The target was serine acetyltransferase from Bacteroides, an enzyme of cysteine biosynthesis; the sequence used may cover only one domain. Its binding site lay near the N-terminus, on a largely helical surface where hydrophobic side chains sit alongside arginines.

Target sequence: MNIIELLLSLQLRGWYRIPHFMLALLGLEIPKQVIFNDKNLGGVKFVHRSPGTILHPMTRLGKNVHIYQNVTIGKSRPWDATQKEGGCYIMDDAIICAGAKLLFSDKTLIVGKGTVIGANAVLTQSTGDYEIWAGIPARKIGIRK

Starting minibinder, 63 residues: SEEEAAFDRLMKNMKKSQDALDAVDEAYADDDGGEGERVYNETMRKSAAEVLKKMLEYLKAQQ

Co-folded model of the target and the binder:
Amino acid sequence: MNIIELLLSLQLRGWYRIPHFMLALLGLEIPKQVIFNDKNLGGVKFVHRSPGTILHPMTRLGKNVHIYQNVTIGKSRPWDATQKEGGCYIMDDAIICAGAKLLFSDKTLIVGKGTVIGANAVLTQSTGDYEIWAGIPARKIGIRK
Amino acid sequence: SEEEAAFDRLMKNMKKSQDALDAVDEAYADDDGGEGERVYNETMRKSAAEVLKKMLEYLKAQQ
Repeated sequence: MNIIELLLSLQLRGWYRIPHFMLALLGLEIPKQVIFNDKNLGGVKFVHRSPGTILHPMTRLGKNVHIYQNVTIGKSRPWDATQKEGGCYIMDDAIICAGAKLLFSDKTLIVGKGTVIGANAVLTQSTGDYEIWAGIPARKIGIRK
Repeated sequence: SEEEAAFDRLMKNMKKSQDALDAVDEAYADDDGGEGERVYNETMRKSAAEVLKKMLEYLKAQQ
């Protein structure tokens, strides 16, 4: 367990103020509303301590998800106060590579089980399972073996 | 075990720290002169340093 994972486990146990402050000093924003599979993060890994990673409160993370640095999960239309509340569900074993942007709109954005979102990809539509997505905008480029 | 004892000390420190921050908010609820913010920031700085110390003790005990 690294220090980021410990801070998040404390936050999930109800100790929000200090862990959130310390995460912010380390360059992360992970709201208390983010849902993990259990209080030990469901095996989610913040790879390289994930500096610069910012998750939206409406994020749900499945088991054993890997999240790299500089990942952003957010709304696709930040200027639009009328945008309905969507969210982002990242299913079990998915890998969100460095710099990926997961941008949801009026529907929940789903990253399928075992799917890889490539580095610096901008994902704006849901995926299937065990797929490889890359580019701006992200498109399916393969299947994960 | 050493790991369990270190975790218990971390939990006690987390509660102490949260109570201290809550007490500052209560004591300065009506303060609009900035003193409440200054005291809160100082309390946060001290609490975060102690929490970090207890976290490092716990992480070491896991080895």

All structures and binding changes described here were computed, and none was measured.

The binder met the target with two helices. On helix 1, F7 lay against target R13, L10 against target L6 and L10, and M14 against target L10, W15 and P19. K15 and Q18 flanked target W15, L21 touched target R17 and I18, and D22 and D25 formed salt bridges to that arginine. On helix 2, M44 and A48 met target F21, V51 met target I18, and L52 met target M22, while M55, Y58 and L59 covered the area around target L6.

Each variant was made from the best design so far, called the reference, and compared with it. Mutations always refer to the binder.

## Variant 1: S47D

The S47D mutant was predicted to bind about as avidly as the reference. On helix 2, serine had only grazed target I18, and aspartate did the same. A carboxylate has little to offer an isoleucine, but at this margin it probably stayed in water at little cost. The starting design remained the reference.

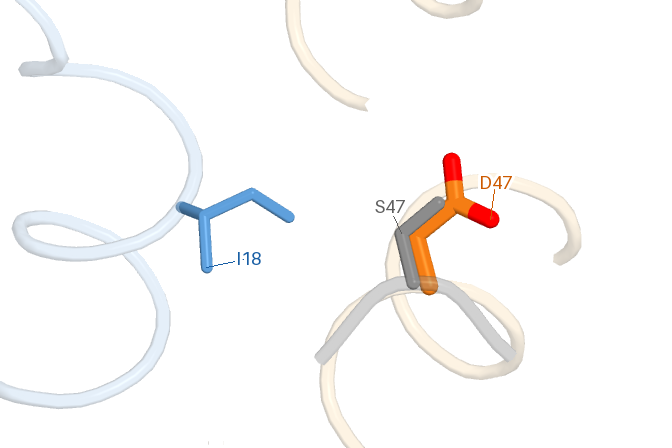
S47D beside target I18, with the old side chain in gray, the new one in orange and target residues in blue. Throughout, dashed lines are the polar contacts of just the one model drawn; the description keeps to bonds found in a majority of the models.

## Variant 2: L10F/M44R/M55I/L59T

The L10F/M44R/M55I/L59T substitutions sharply reduced predicted affinity. No reliable pose emerged, so the new contacts were unknown. All four original residues had made hydrophobic contacts, and the changes put a ring, a charge and β-branched side chains in their place. Any of these could have contributed, and the set was dropped.

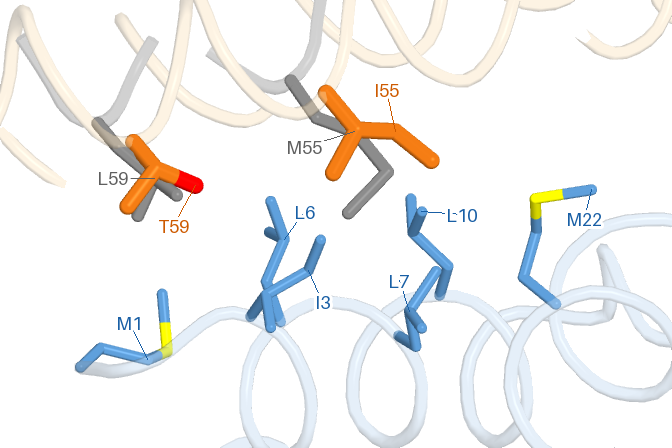
M55I and L59T with target M1, I3, L6, L7, L10 and M22.

## Variant 3: F7W/K15Y/Q18P/A48L

Following F7W/K15Y/Q18P/A48L, the modelled complex showed severely impaired binding. The binder could not be placed with confidence. Proline lacks the backbone NH that a helix needs, so P18 may have distorted helix 1 beside target W15. The three enlarged side chains were also possible causes, and none of the mutations was kept.

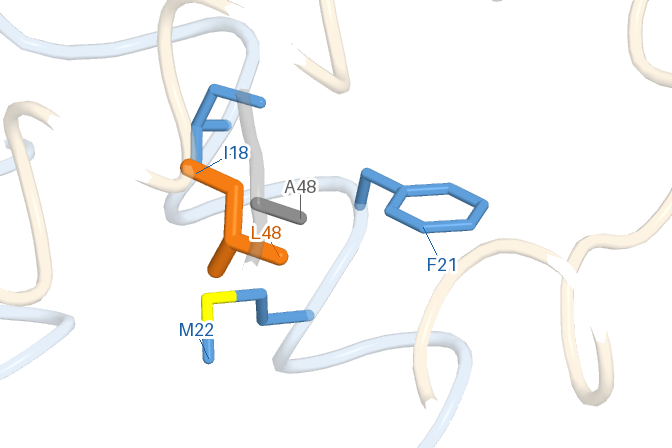
A48L with target I18, F21 and M22.

## Variant 4: L59F

Against the target, L59F performed worse than the reference in the prediction. Near the end of helix 2, phenylalanine kept leucine's contacts with target I3 and L6 and also reached target N2. However, binder L52 lost target M22 and binder M55 lost target L10. The rigid ring may have shifted the helix in a way that new contacts on helix 1 did not repay. Leucine stayed.

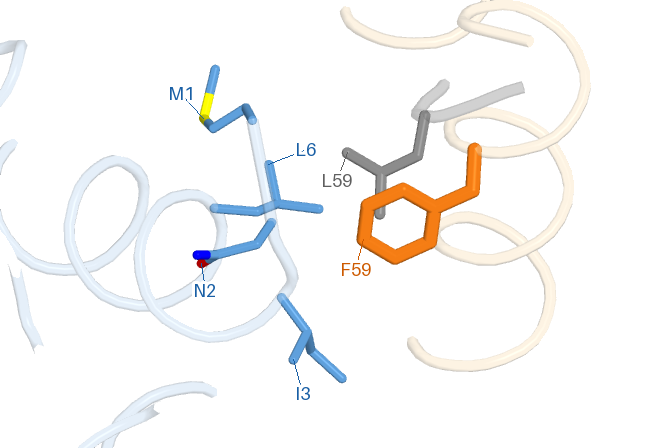
L59F with target M1, N2, I3 and L6.

## Variant 5: D25W/A48G/M55T/Q62E

Following D25W/A48G/M55T/Q62E, the binder was expected to bind far less tightly. Its pose was uncertain. Tryptophan could not reproduce the D25 salt bridge to target R17, and glycine tends to loosen a helix. These were plausible liabilities, but they could not be separated from the other two changes, and the variant was discarded.

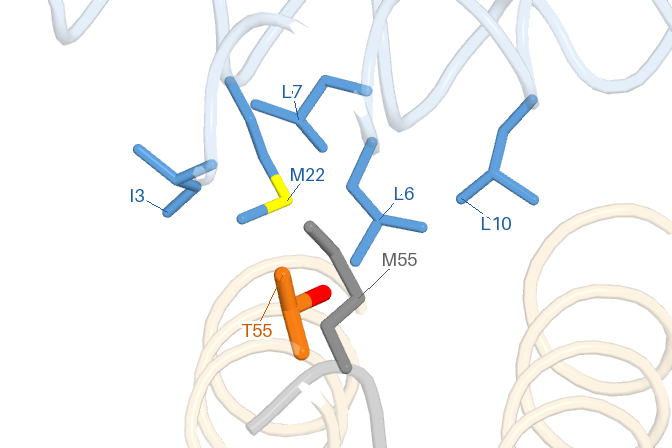
M55T with target I3, L6, L7, L10 and M22.

## Variant 6: M44Y

For the modelled complex, M44Y was a strongly affinity-reducing change. Methionine had rested against target F21. Tyrosine kept that contact, reached target I18 and hydrogen-bonded to the backbone of target R17. Yet further along helix 2, A48 came away from target F21 and L52 from target M22. The ring may have propped the helix away from this hydrophobic patch, at a cost greater than a hydrogen bond could recover. Methionine was retained.

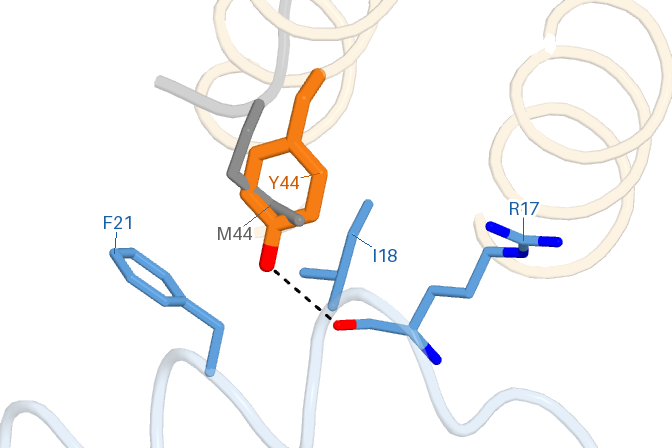
M44Y with target R17, I18 and F21.

## Variant 7: Q62Y

The Q62Y mutant was predicted to bind much as the reference did. Glutamine at the tip of helix 2 had hardly reached target M1, whereas tyrosine lay against it, as did binder Y58. Chain ends are often mobile, which may explain why covering this one earned nothing. The mutation was not adopted.

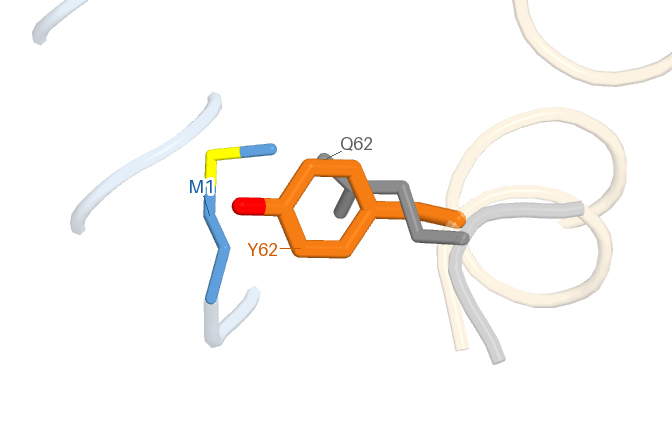
Q62Y beside target M1.

## Variant 8: L10F/Q18M/L21V/Y40L

The L10F/Q18M/L21V/Y40L substitutions greatly lowered computed affinity. No dependable complex was obtained. Valine shortened the side chain that had spanned target R17 and I18, and methionine removed a polar group beside target W15. L10F had now appeared in two such variants, which made it suspect without isolating it. The reference stood.

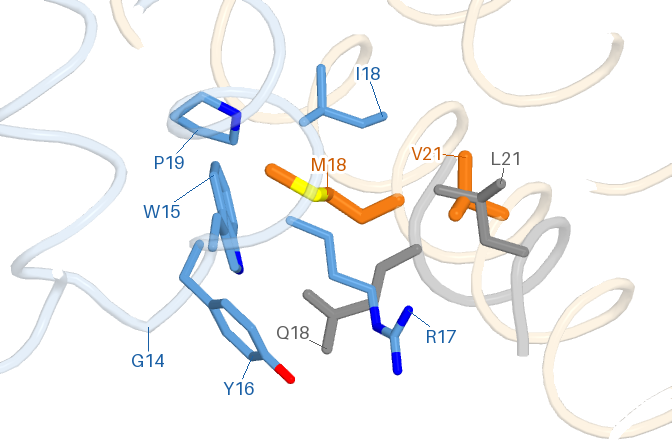
Q18M and L21V along the target stretch from G14 to P19.

## Variant 9: K15L

Following K15L, the complex showed essentially unchanged predicted binding. Leucine leaned on target W15 as lysine had, although binder M14 lost touch with target L10. Lysine's aliphatic stem probably supplied all the nonpolar surface that the indole could use here, with its charge adding little. K15 was left in place.

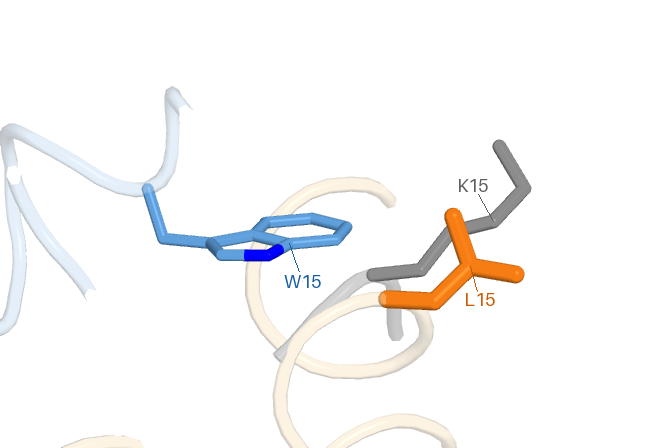
K15L beside target W15.

## Variant 10: S17A/A48M/L52A/L59I

Against the target, S17A/A48M/L52A/L59I was computed to perform far worse than the reference. Position 17 stayed marginal, while M48 extended from target F21 to I18 and M22. Meanwhile A52 only brushed target M22, I59 drew back from target I3 and L6, and binder M55 lost target L10. Packing thus grew in the middle of helix 2 and thinned toward its end, possibly a poor trade. The set was rejected.

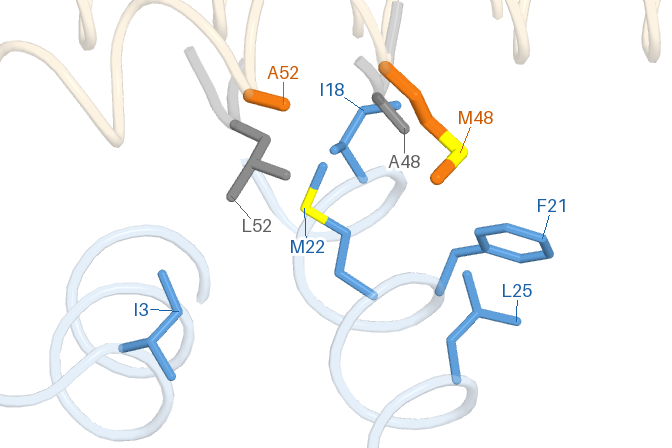
A48M and L52A with target I3, I18, F21, M22 and L25.

## Variant 11: M14A/L21Y/D25A/L52P

Following M14A/L21Y/D25A/L52P, the binder was expected to hold the target much more weakly. The model gave no trustworthy pose. The alanines removed a side chain bridging target L10, W15 and P19 and a salt bridge to target R17. With a bulkier residue at 21 and a proline inside helix 2 as well, no single cause could be assigned. Nothing was carried forward.

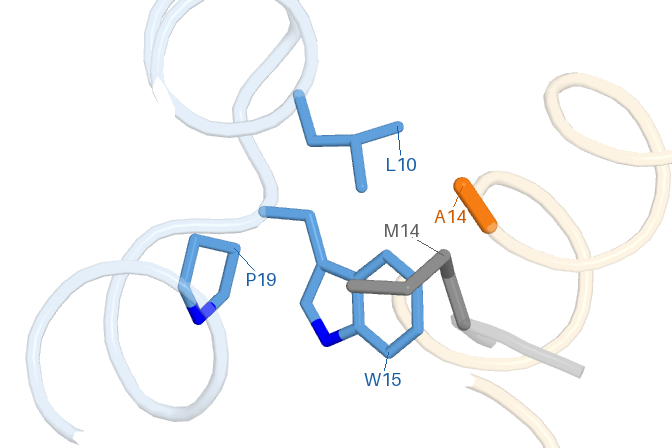
M14A with target L10, W15 and P19.

## Variant 12: A48I

For the binder in complex with the target, A48I was predicted to be affinity-reducing. Isoleucine added target M22 to alanine's contact with F21, but binder M44 lost target F21 and binder L59 lost target I3. In this setting, isoleucine seemed large enough to displace other parts of helix 2. Alanine remained.

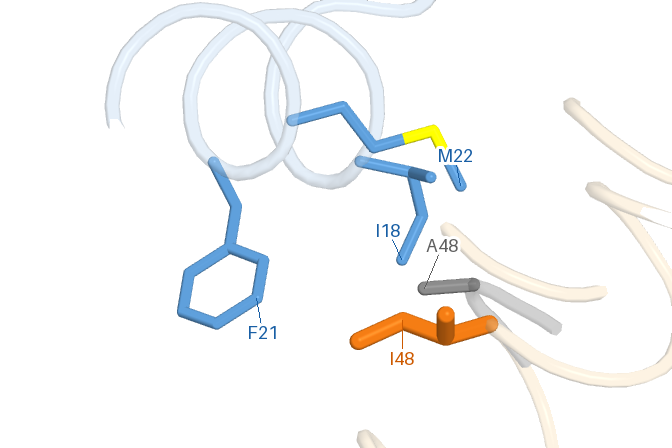
A48I with target I18, F21 and M22.

## Variant 13: M55S

The M55S mutant was predicted to bind more avidly than the reference. Methionine had pressed against target I3, L6, L7, L10 and M22, while serine merely skimmed I3, L6 and L10. Other binder residues gained contacts: S47 with target I18, V51 with target M22 and L59 with target M1. Removing bulk may have let the whole helix settle more snugly, so a well-connected residue was not necessarily a helpful one. M55S became the new reference.

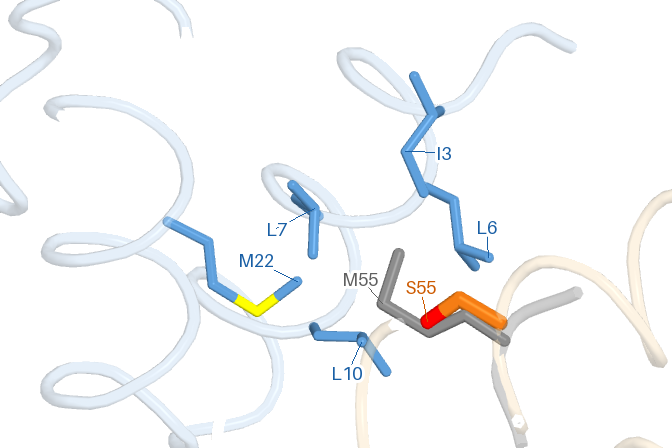
M55S with target I3, L6, L7, L10 and M22.

## Variant 14: F7D/L10Q/L21H/A48G

The F7D/L10Q/L21H/A48G substitutions cut predicted affinity steeply. The binding pose could not be resolved. Three hydrophobic residues on helix 1 became polar or charged, including the leucines facing target L6, L10 and I18, and helix 2 gained a glycine. The combination probably eroded the nonpolar face, and the M55S design stayed the reference.

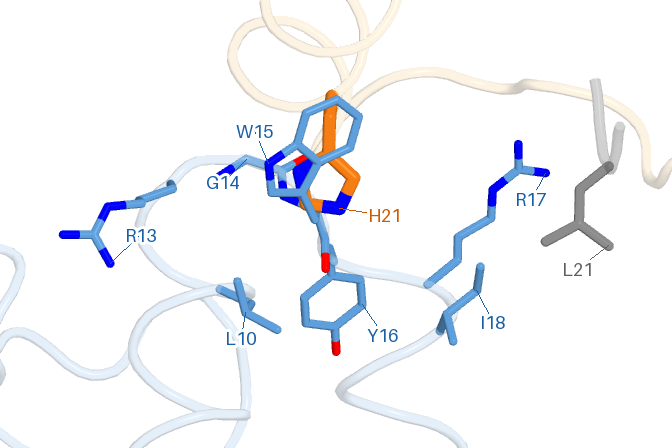
L21H, with the variant laid onto the earlier design's pose, near target L10 and R13 through I18.

## Variant 15: L10T

Following L10T, the complex showed greatly impaired binding in the model. Binder L10 had nestled against target L6 and L10; threonine lost the former and scarcely reached the latter. New contacts by binder M11, M14 and Y40 did not compensate. This single mutation suggested that the site needed leucine's reach and nonpolar surface, and leucine was kept.

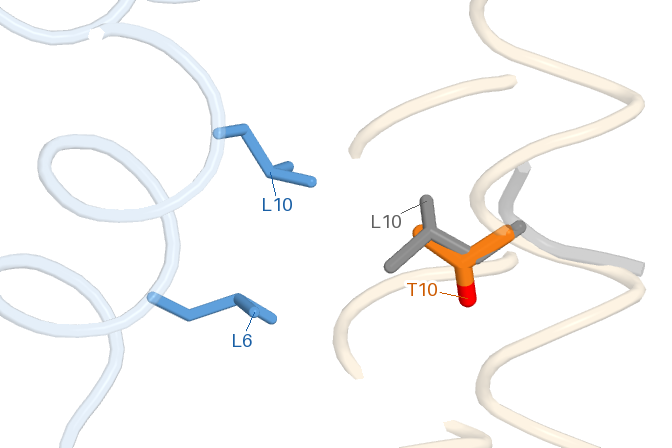
L10T with target L6 and L10.

## Variant 16: L59G

Against the target, L59G was predicted to perform far worse than the reference. Leucine had covered target M1, I3 and L6, but glycine made no lasting contact and may also have frayed the helix. Together with L59F, this pointed to a medium-sized aliphatic residue as the best fit. L59 was retained.

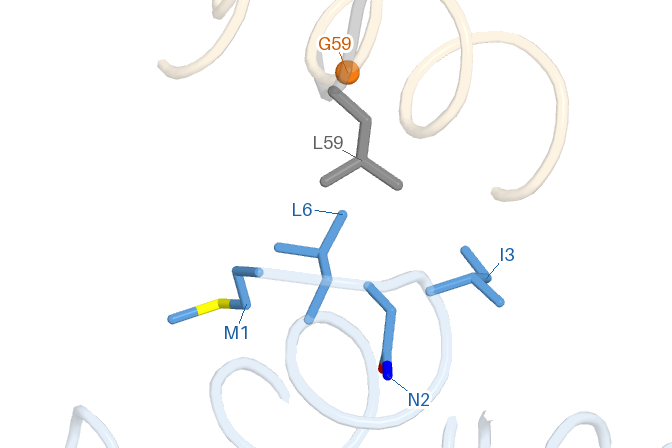
L59G with target M1, N2, I3 and L6.

## Variant 17: Q18N/S47V/A48V/L52H

Following Q18N/S47V/A48V/L52H, the binder was expected to bind more tightly. Asparagine kept the contact with target W15 and added hydrogen bonding to target R17, including a backbone interaction. V47 still met target I18 and V48 still met target F21 and M22, now with more nonpolar surface. H52 gave up the contact leucine had made with target I3 in the reference and only grazed M22.

The shorter amide may have been better placed for hydrogen bonding, and the valines may have filled space without crowding, but no mutation could be credited alone. All four entered the new reference.

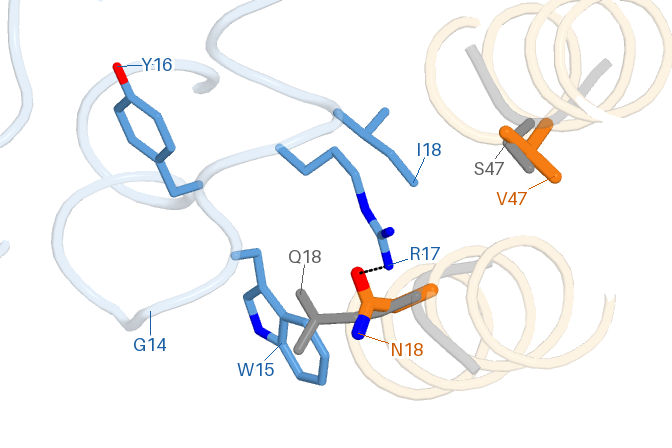
Q18N and S47V with target G14, W15, Y16, R17 and I18.

## Variant 18: F7Y/L10Q/M11I/N18Q

For the modelled complex, F7Y/L10Q/M11I/N18Q was a strongly affinity-reducing change. No convincing pose was found. N18Q restored the glutamine that had lacked hydrogen bonds to target R17, though earlier designs had docked with it. Given L10T, the polar residue at binder position 10 was a likelier cause, but it was not isolated. The reference was unchanged.

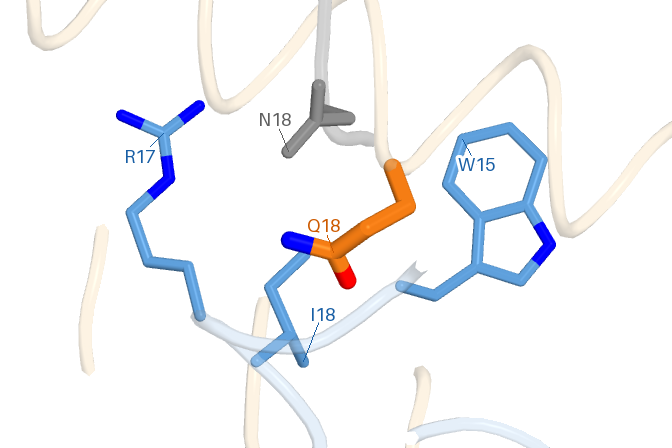
N18Q, with the variant laid onto the earlier design's pose, near target W15, R17 and I18.

## What the predictions favored

The best design was variant 17, carrying Q18N/S47V/A48V/L52H/M55S. It had a confidently modelled interface and was predicted to bind far better than the start.

Final sequence: SEEEAAFDRLMKNMKKSNDALDAVDEAYADDDGGEGERVYNETMRKVVAEVHKKSLEYLKAQQ

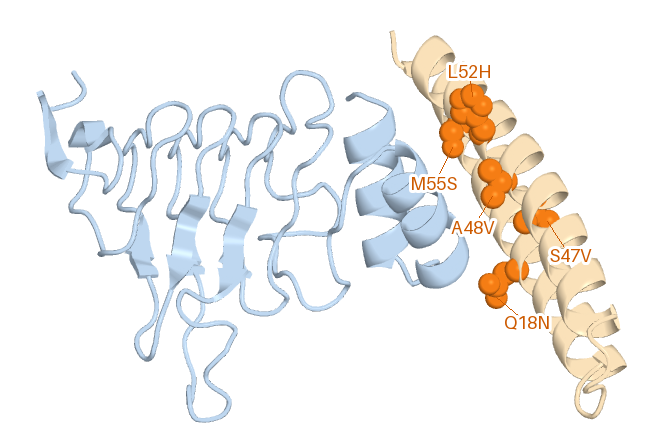
The final complex, with the target in pale blue, the binder in pale orange and side chains that differ from the start as orange spheres.

The predictions favored two aliphatic anchors on the binder: L10 against target L6 and L10, and L59 against the target's N-terminal residues. Binder M44 suited target F21 better than tyrosine did, and position 55 did better with a small serine than with methionine. Valines at 47 and 48, facing target I18, F21 and M22, and N18, hydrogen-bonding to target R17, were supported only as a group with H52.

Binder M14 and L21, and the D22 and D25 salt bridges to target R17, persisted in the final interface, though none was tested alone. Added hydrophobicity at binder positions 15 and 62 brought no predicted gain. The changes to avoid were shrinking either leucine anchor, placing rings at 44 or 59 or isoleucine at 48, and probably putting proline or glycine within the helices. Overall, the predictions favored side chains sized to let both helices sit evenly on the target.